# Editing a minibinder against a DUF1579 domain-containing protein

The target is a DUF1579 domain-containing protein from Gammaproteobacteria.

Target sequence: MTTGMARLRFMRGEWDVEAHVMGEEGEWTAIPLPKETTILPMLGGACHREEMPVSVDGTTTRLFFSWSYDKYRKVYRMISCDDAEGLMGVLEGNFEDGTETVVISNVNTGTAVLDAMGQPMFFSRLASTKTSADSFTDIVSESCDGGQSWYPVFRAIHTRKLD

Starting binder sequence: MKKHMLTLMEKMVDMDPDQLKYPVRHNFIFLNDFFKTLAKKADPETRKILIGLLENLKKVIKKDSTDEDAEKFIELMRQYLKAQQ

The predicted pose of the binder on its target:
Amino acid sequence: MTTGMARLRFMRGEWDVEAHVMGEEGEWTAIPLPKETTILPMLGGACHREEMPVSVDGTTTRLFFSWSYDKYRKVYRMISCDDAEGLMGVLEGNFEDGTETVVISNVNTGTAVLDAMGQPMFFSRLASTKTSADSFTDIVSESCDGGQSWYPVFRAIHTRKLD
Amino acid sequence: MKKHMLTLMEKMVDMDPDQLKYPVRHNFIFLNDFFKTLAKKADPETRKILIGLLENLKKVIKKDSTDEDAEKFIELMRQYLKAQQ
């Protein structure tokens, strides 16, 4: 079976990370963090778990991510939580046909942070692409117009640790 | 990036201060890089606002930050947005 969580097996492991942000001039600019992550199967492979500290200007926030596949709705889902605000984000979506890229967003999940008028402040989109047996790249994008246009903001290039 | 970040700031200036920490922390790296880059090119009055934004950005993301920290950041964003009109 090449569907469900088996298709996300490429994410499993310990990874060195090269992280970038989109610069004002439209170029990817390297940033010092994150530098690594670990993605592990749990519940017998029904989910992936990723937990990492992120240090920003001396403040450490712990992030939790969990991937799963909803076979009733035929979508991948990823939840995200942190230890500060209690916001649980849910992103959902599928592989783009004929590609190694899974694309998920919170456009339809009702979990985007709200502005003062109770409307989504922005939406988030993650595209994860298997680039080899030992590499994959994440691109995070944001939308302020309901998912009509997406601005890339973050890229993480993952290379499997040798040890 | 400028248009996207300006749109985010326009949405943030009307938020309750106790709700501001997440969007600021979520976008910290992008906002920090944005303000730093703009400050290098800005006229002196706008640069002062941008430096204030950089300093207060760091305060808002701390776990012990207060609503007063958030209110100060909101005020600086309003000043910057007004300067861009």

Every structure and every effect on binding described here comes from a computational prediction of the interface, not from a measurement.

## H4M+P23I+K41Y

With H4M+P23I+K41Y, the binder is predicted to end up binding far worse than the starting design. Beforehand, its His4, in helix 1, hydrogen-bonds to target Glu142 and rests against Tyr151. In helix 2, Pro23 lies on target Met121 and Lys41 pairs with target Glu25. The edited binder cannot be placed on the target with confidence, so we have no new contacts to read and cannot single out an edit. The starting design remains the current lead.

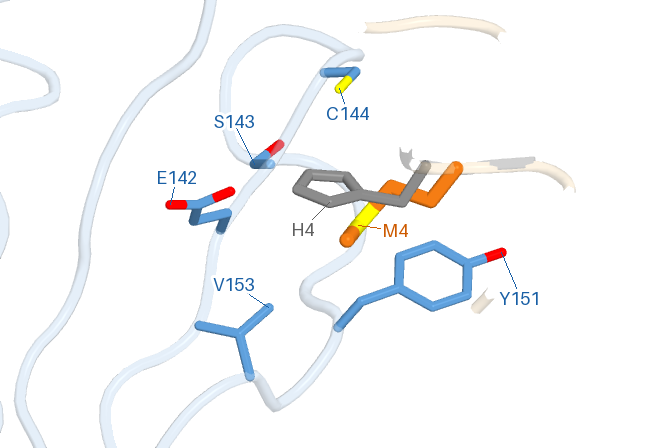
H4M near target Glu142, Cys144 and Tyr151, with the old side chain in gray, the new one in orange and target residues in blue. In every panel, a dashed line is a polar contact in that particular model; some don't hold up in repeat predictions, and the text doesn't count them.

## Y22W

With Y22W, predicted affinity stays about where it was. Binder Tyr22, in helix 2, sits against target Glu85, Leu87 and Val113. Tryptophan keeps those neighbours, reaches target Phe122 and hydrogen-bonds to Asp82. The site seems to accept either aromatic ring, but the extra contacts bring no evident benefit, and the current lead keeps its tyrosine.

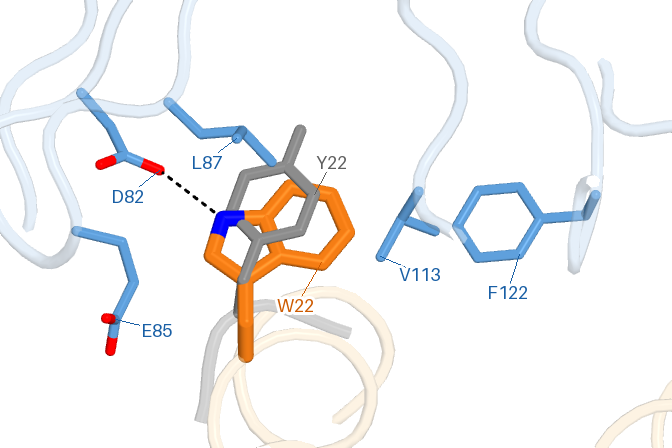
Y22W with target Asp82, Glu85, Leu87, Val113 and Phe122.

## K11M+F28Y+I29M

The affinity prediction for K11M+F28Y+I29M shows no real departure from the current lead. In helix 1, Met11 keeps the lysine's contact with target Met121 and adds Cys144. In helix 2, Tyr28 stays on target Val56 and hydrogen-bonds to Asp57, which phenylalanine simply leaned against. Binder Met29 covers target Val21 and Ile31, as isoleucine did. The packing is largely preserved, which probably explains the result, and none of the edits is kept.

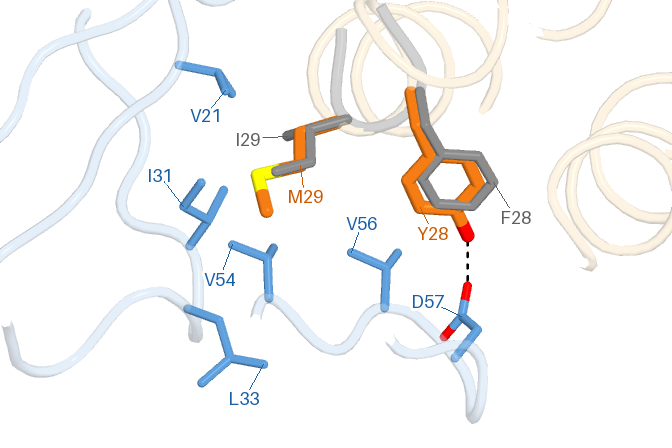
I29M and F28Y with target Val21, Ile31, Val56 and Asp57.

## D33F

What D33F does is boost predicted binding, and by a lot. Binder Asp33, in helix 2, only grazes target Met22 and Gly23, whereas phenylalanine settles onto the target's strands at Val21 and Thr29. The likely reason is that a carboxylate, costly to strip of water, gives way to a ring that can cover nonpolar surface.

Other contacts shift too. Binder Lys21 and Arg25 gain salt bridges to target Glu85 and Asp83, respectively, Pro23 replaces Tyr22 against target Val113, and Ile29 leaves target Val21. This design becomes the current lead.

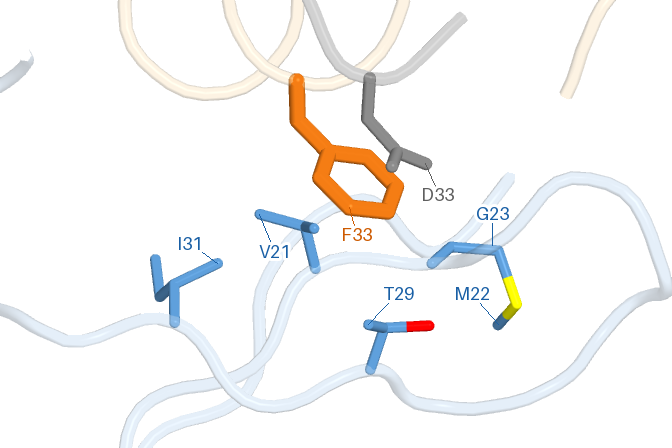
D33F with target Val21, Met22, Gly23, Thr29 and Ile31.

## F28W+I29L

When F28W+I29L is introduced into the current lead, modelled binding is essentially unchanged. Binder Trp28 still lies on target Val56 but trades Thr59 for Val54, and Leu29 meets target Val54 just as isoleucine did. Elsewhere, binder Asn32 loses its hold on target Val56 and Asp57, while Lys41 gains a salt bridge to target Glu25. Gains and losses may simply cancel, and the edits are dropped.

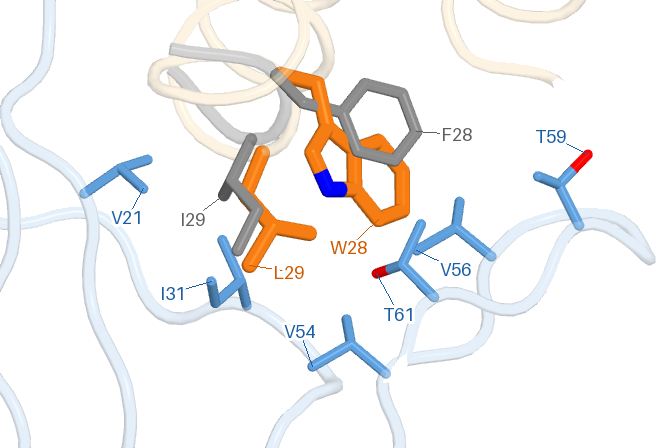
F28W and I29L with target Val54, Val56 and Thr59.

## K21L+N32R+K63P

As for K21L+N32R+K63P, the binder is expected to bind far worse. In helix 2, Leu21 still touches target Glu85 but cannot form the lysine's salt bridge. Binder Arg32 finds no stable partner, where asparagine lay against target Val56 and hydrogen-bonded to Asp57. In the loop after helix 3, Pro63 gives up the lysine's hydrogen bond to the backbone of target Asp83 and only brushes Ala84. Losing these polar links together plausibly explains the drop, though we cannot apportion it. The current lead stands.

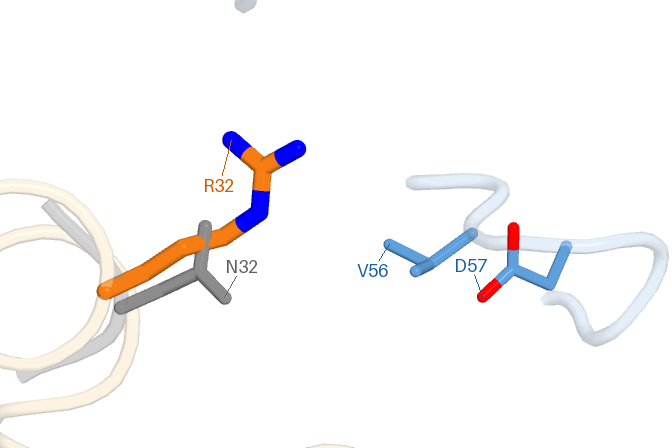
N32R beside target Val56 and Asp57.

## R25A+F33W+K63Y

With R25A+F33W+K63Y, affinity is predicted to fall sharply. Binder Arg25, in helix 2, forms salt bridges with target Asp82 and Asp83, while alanine scarcely reaches Ala84. Binder Tyr63 loses the backbone hydrogen bond to target Asp83, and the bridge from Lys21 to target Glu85 also goes. Binder Trp33 stays on target Val21, exchanging Thr29 for Ile31. I suspect the loosened grip on the target's acidic stretch, although the larger ring could contribute. None of these edits goes forward.

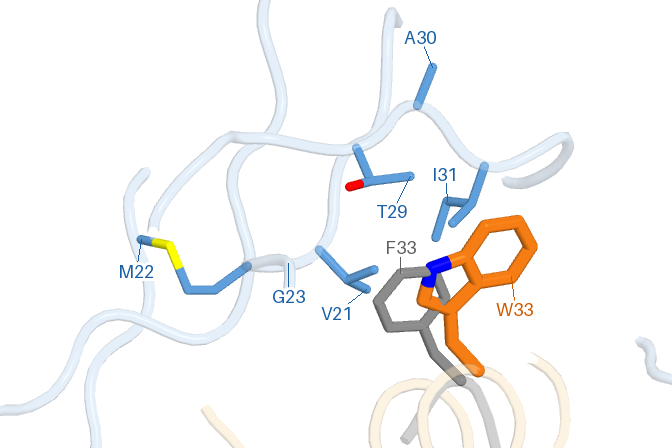
F33W with target Val21, Thr29 and Ile31.

## K58D

For K58D, the computed affinity is level with the current lead. Binder Lys58, in helix 3, lies against target Asp57, without a salt bridge in this background, and aspartate touches target Thr59 instead. Tolerance of a charge reversal suggests that the position contributes little. Lysine stays.

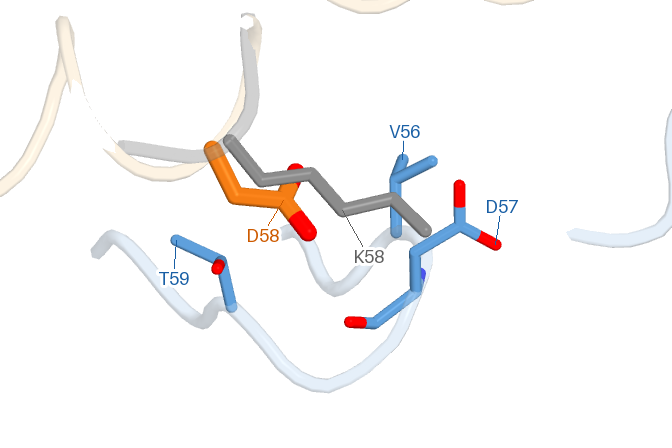
K58D with target Val56, Asp57 and Thr59.

## M12F+M15K+P23D

The effect of M12F+M15K+P23D is to reduce predicted binding severely. In the current lead, Met12 in helix 1, Met15 in the following loop and Pro23 all gather around target Met121, with the proline also touching target Val113. The edited binder has no reliable modelled position on the target. Putting charges into this nonpolar cluster is a plausible cause, but so are the bulk of Phe12 and the loss of proline's backbone constraint. The design is set aside.

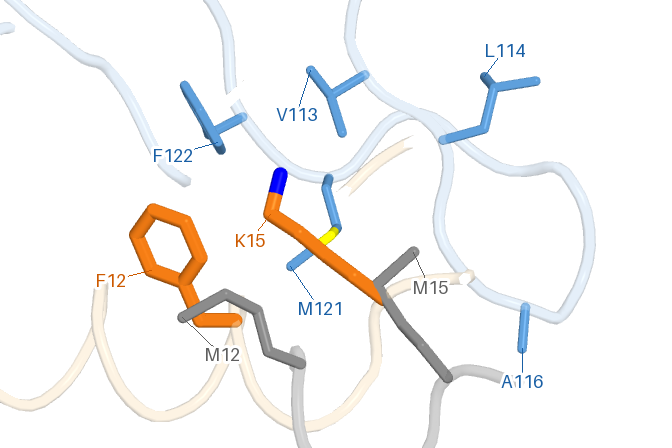
M15K and M12F with target Val113, Ala116, Met121 and Phe122.

## F30V

When F30V goes into the current lead, predicted binding improves. Binder Phe30, in helix 2, contacts target Tyr151 and Val153. Valine keeps only Val153, while binder Met1 regains a contact with target Met22. The contacts alone do not explain the gain, though the ring may be too bulky for the helix to sit comfortably against these strands. F30V joins D33F in the current lead.

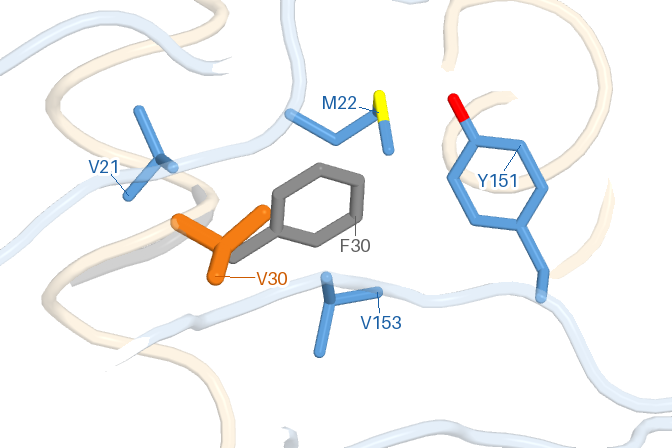
F30V with target Val21, Met22, Tyr151 and Val153.

## I29R+K58F

Given I29R+K58F, the binder ends up with far worse predicted binding. Binder Ile29 rests on target Val54, whereas arginine stretches to target Ile31 and Phe154 and hydrogen-bonds to the backbone of target Leu33. Binder Phe58 lands on target Val56, where lysine was hardly engaged. Meanwhile, binder Asn32 comes off that valine and Lys36 loses its salt bridge to target Asp57. A charge among hydrophobic side chains may cost more than its hydrogen bond repays, but the two edits are not separated here. Neither is kept.

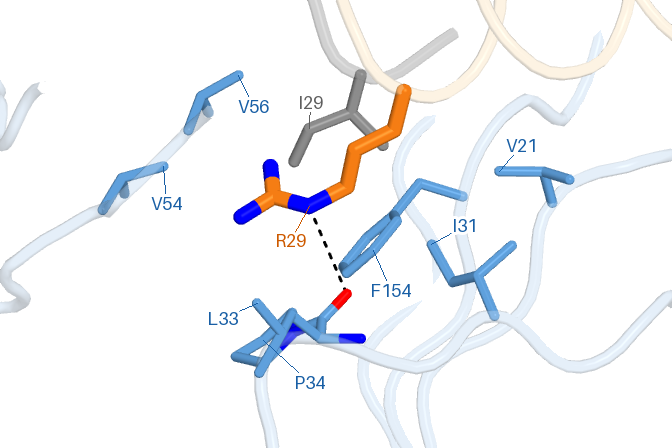
I29R with target Ile31, Leu33, Val54 and Phe154.

## M15L+V30I

With M15L+V30I, affinity is expected to increase. Binder Leu15 keeps the methionine's contact with target Met121 and adds Asp115. Binder Ile30, one carbon larger than valine, holds target Val153 and extends to Val21. Both edits broaden the packing while staying aliphatic, and either could be responsible. Both pass into the current lead.

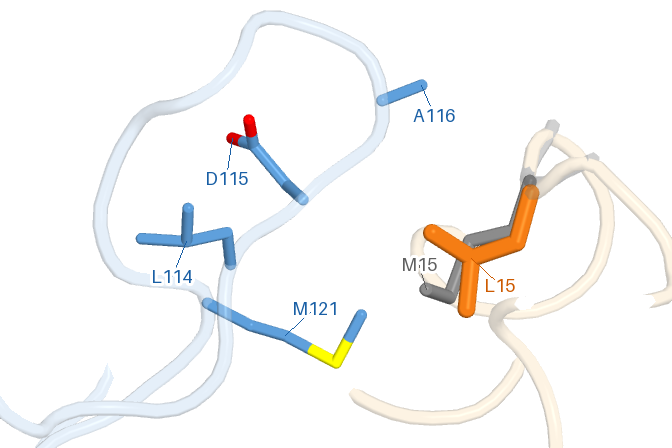
M15L with target Leu114, Asp115, Ala116 and Met121.

## L38Q

The affinity call for L38Q is no predicted change from the current lead. Binder Leu38, in helix 2, only skims target Glu24, and glutamine's amide turns that into a hydrogen bond. Elsewhere, binder Arg25 loses its packing against target Thr61 and Ala84. A hydrogen bond to a loop glutamate probably competes with water and earns little. The edit is not adopted from this design.

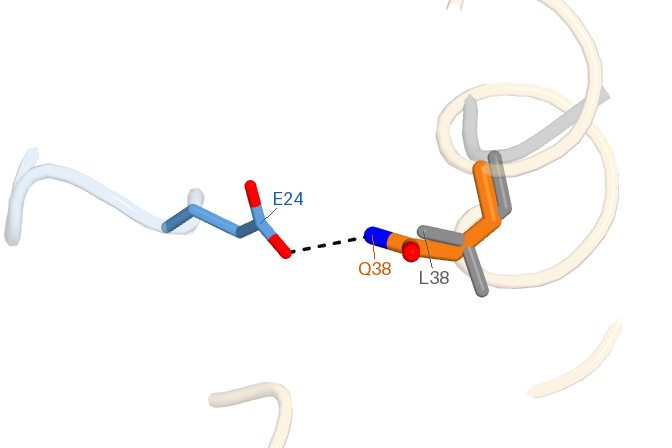
L38Q beside target Glu24.

## H26Q+F28A+L38Q

What H26Q+F28A+L38Q does is strengthen modelled binding. In helix 2, Gln26 stays against target Phe122 but lacks the histidine's hydrogen bond to Ser124. Binder Ala28 hardly reaches target Val56, where phenylalanine covered both Val56 and Thr59, and Gln38 again bonds to target Glu24. Binder Ile61 now meets target Val56, and Lys62 meets target Thr59.

Removing the ring may let the end of helix 3 settle against the target. Since L38Q alone is neutral, the gain probably involves one or both of the other edits. All three enter the current lead.

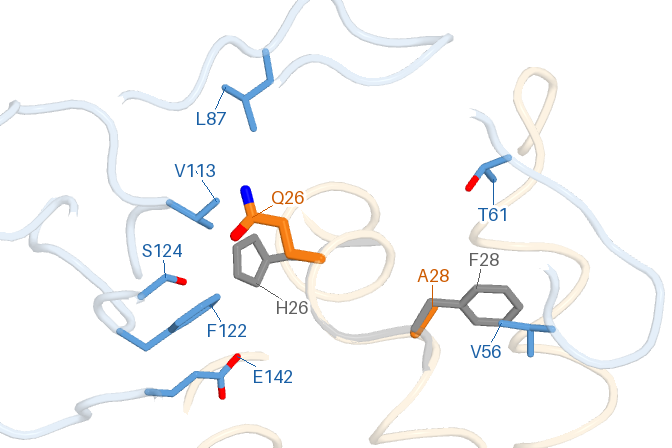
H26Q and F28A with target Val56, Phe122 and Ser124.

## F33H

When F33H is introduced, computed binding is left much as it was. Binder Phe33 now covers target Val21, Thr29 and Ile31, and histidine retains Val21 and Thr29. A flat ring over this patch seems to be enough, even a smaller and more polar one. The current lead keeps phenylalanine.

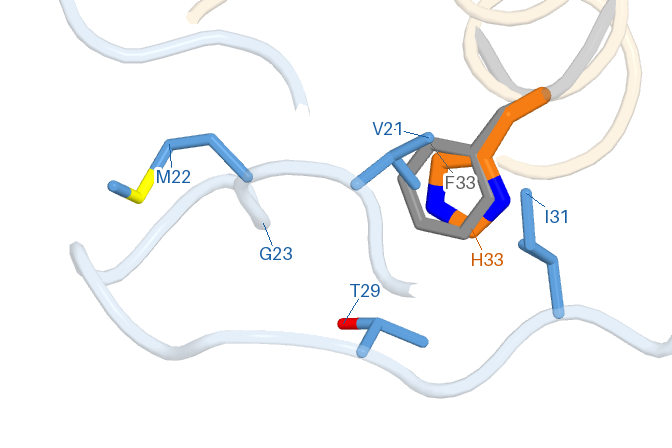
F33H with target Val21, Thr29 and Ile31.

## M12Y+N32K

As for M12Y+N32K, the binder is predicted to bind worse. Binder Tyr12 touches target Met121 as methionine did, and Lys32 exchanges the asparagine's packing on target Val56 for a salt bridge with Asp57. Further off, binder Arg25 takes over target Glu85 from Lys21, and Leu8 leaves target Cys144. The new salt bridges apparently do not make up for what is disturbed, though either edit could be the cause. Both are discarded.

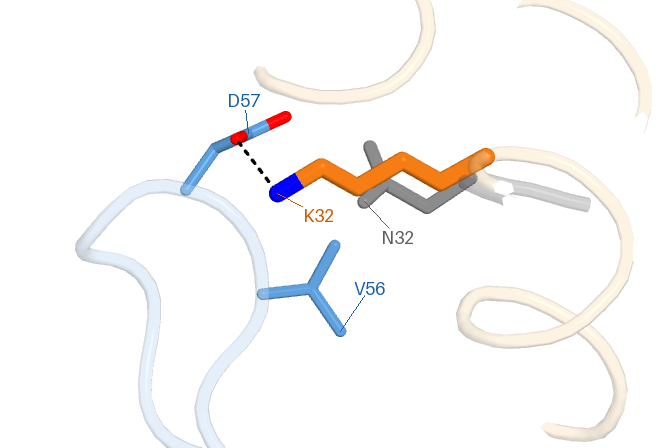
N32K beside target Val56 and Asp57.

## I30G

With I30G, affinity is expected to stay put. Binder Ile30 lies on target Val21 and Val153, while glycine makes no lasting contact. Binder Met1 and Leu8 also lose some packing, and Arg25 gains some on target Asp82. The contacts do not explain why this costs so little, but the result fits the idea that avoiding phenylalanine's bulk matters more here than filling the space. Isoleucine stays.

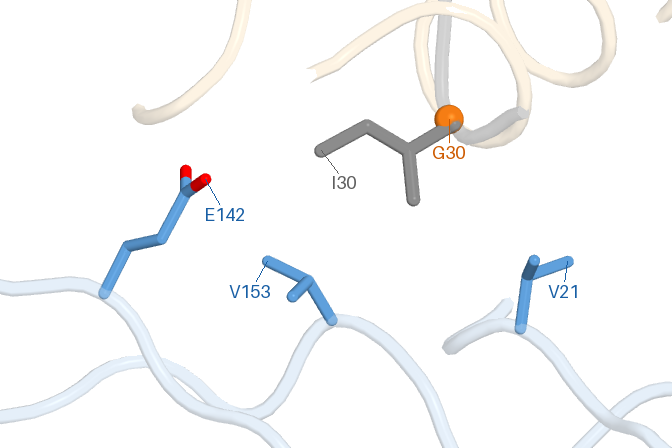
I30G with target Val21, Glu142 and Val153.

## N27Q

For N27Q, predicted affinity shows no real departure from the current lead. Binder Asn27, in helix 2, only just reaches target Phe122 and Glu142. The longer glutamine rests on the former and hydrogen-bonds to the latter. However, binder Arg25 swaps its salt bridges to target Asp82 and Asp83 for a pairing with Glu85, which may offset the gain. The edit is not kept.

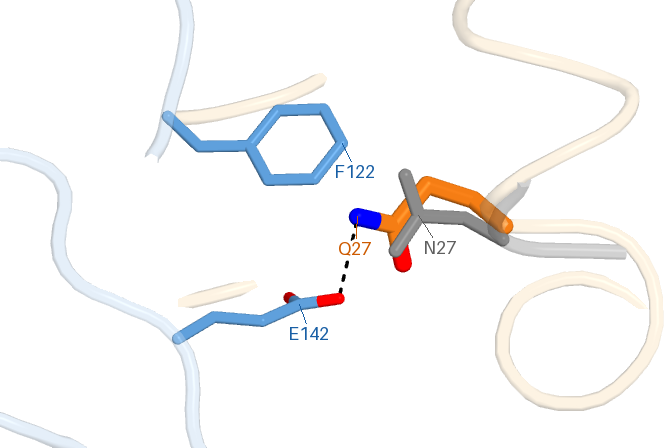
N27Q with target Phe122 and Glu142.

## M15L+H26Q+F28A+F30I+D33F+L38Q

The best design overall carries M15L+H26Q+F28A+F30I+D33F+L38Q. It is predicted to bind far better than the starting design, and its interface is modelled with confidence.

Final binder sequence: MKKHMLTLMEKMVDLDPDQLKYPVRQNAIILNFFFKTQAKKADPETRKILIGLLENLKKVIKKDSTDEDAEKFIELMRQYLKAQQ

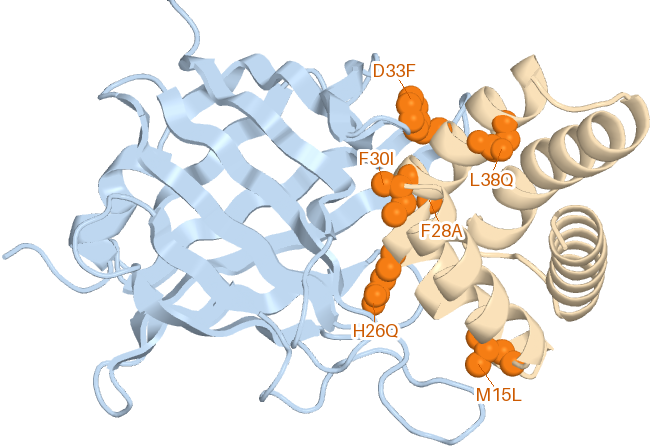
The whole final complex, with the target in pale blue, the binder in pale orange and the side chains that differ from the start as orange spheres.

## What this target wants from a binder

The predictions favor a binder whose helix 2 lays mostly nonpolar side chains along the target's strands. The clearest preference is for a ring at binder position 33, over target Val21 and Thr29: phenylalanine does far better than aspartate, and histidine does about as well as phenylalanine. Binder position 30, by target Val153, prefers something smaller than phenylalanine. Position 29 takes isoleucine, with leucine and methionine tolerated in combination with other edits, and position 28 needs no ring.

Around that core, the favored designs meet the target's acidic Asp82, Asp83 and Glu85 with binder Lys21, Arg25 and Lys63. They surround target Met121 with the nonpolar Met12, Leu15 and Pro23. They also keep binder His4 on target Glu142, Asn32 on target Val56, and an aromatic residue at position 22 against target Leu87.

The predictions argue against stripping those basic residues, putting charges at binder positions 15, 23 or 29, or replacing Asn32 with a long basic side chain, although each of these warnings rests on combined edits. An added hydrogen bond from position 22, 27 or 38 does not by itself improve predicted binding.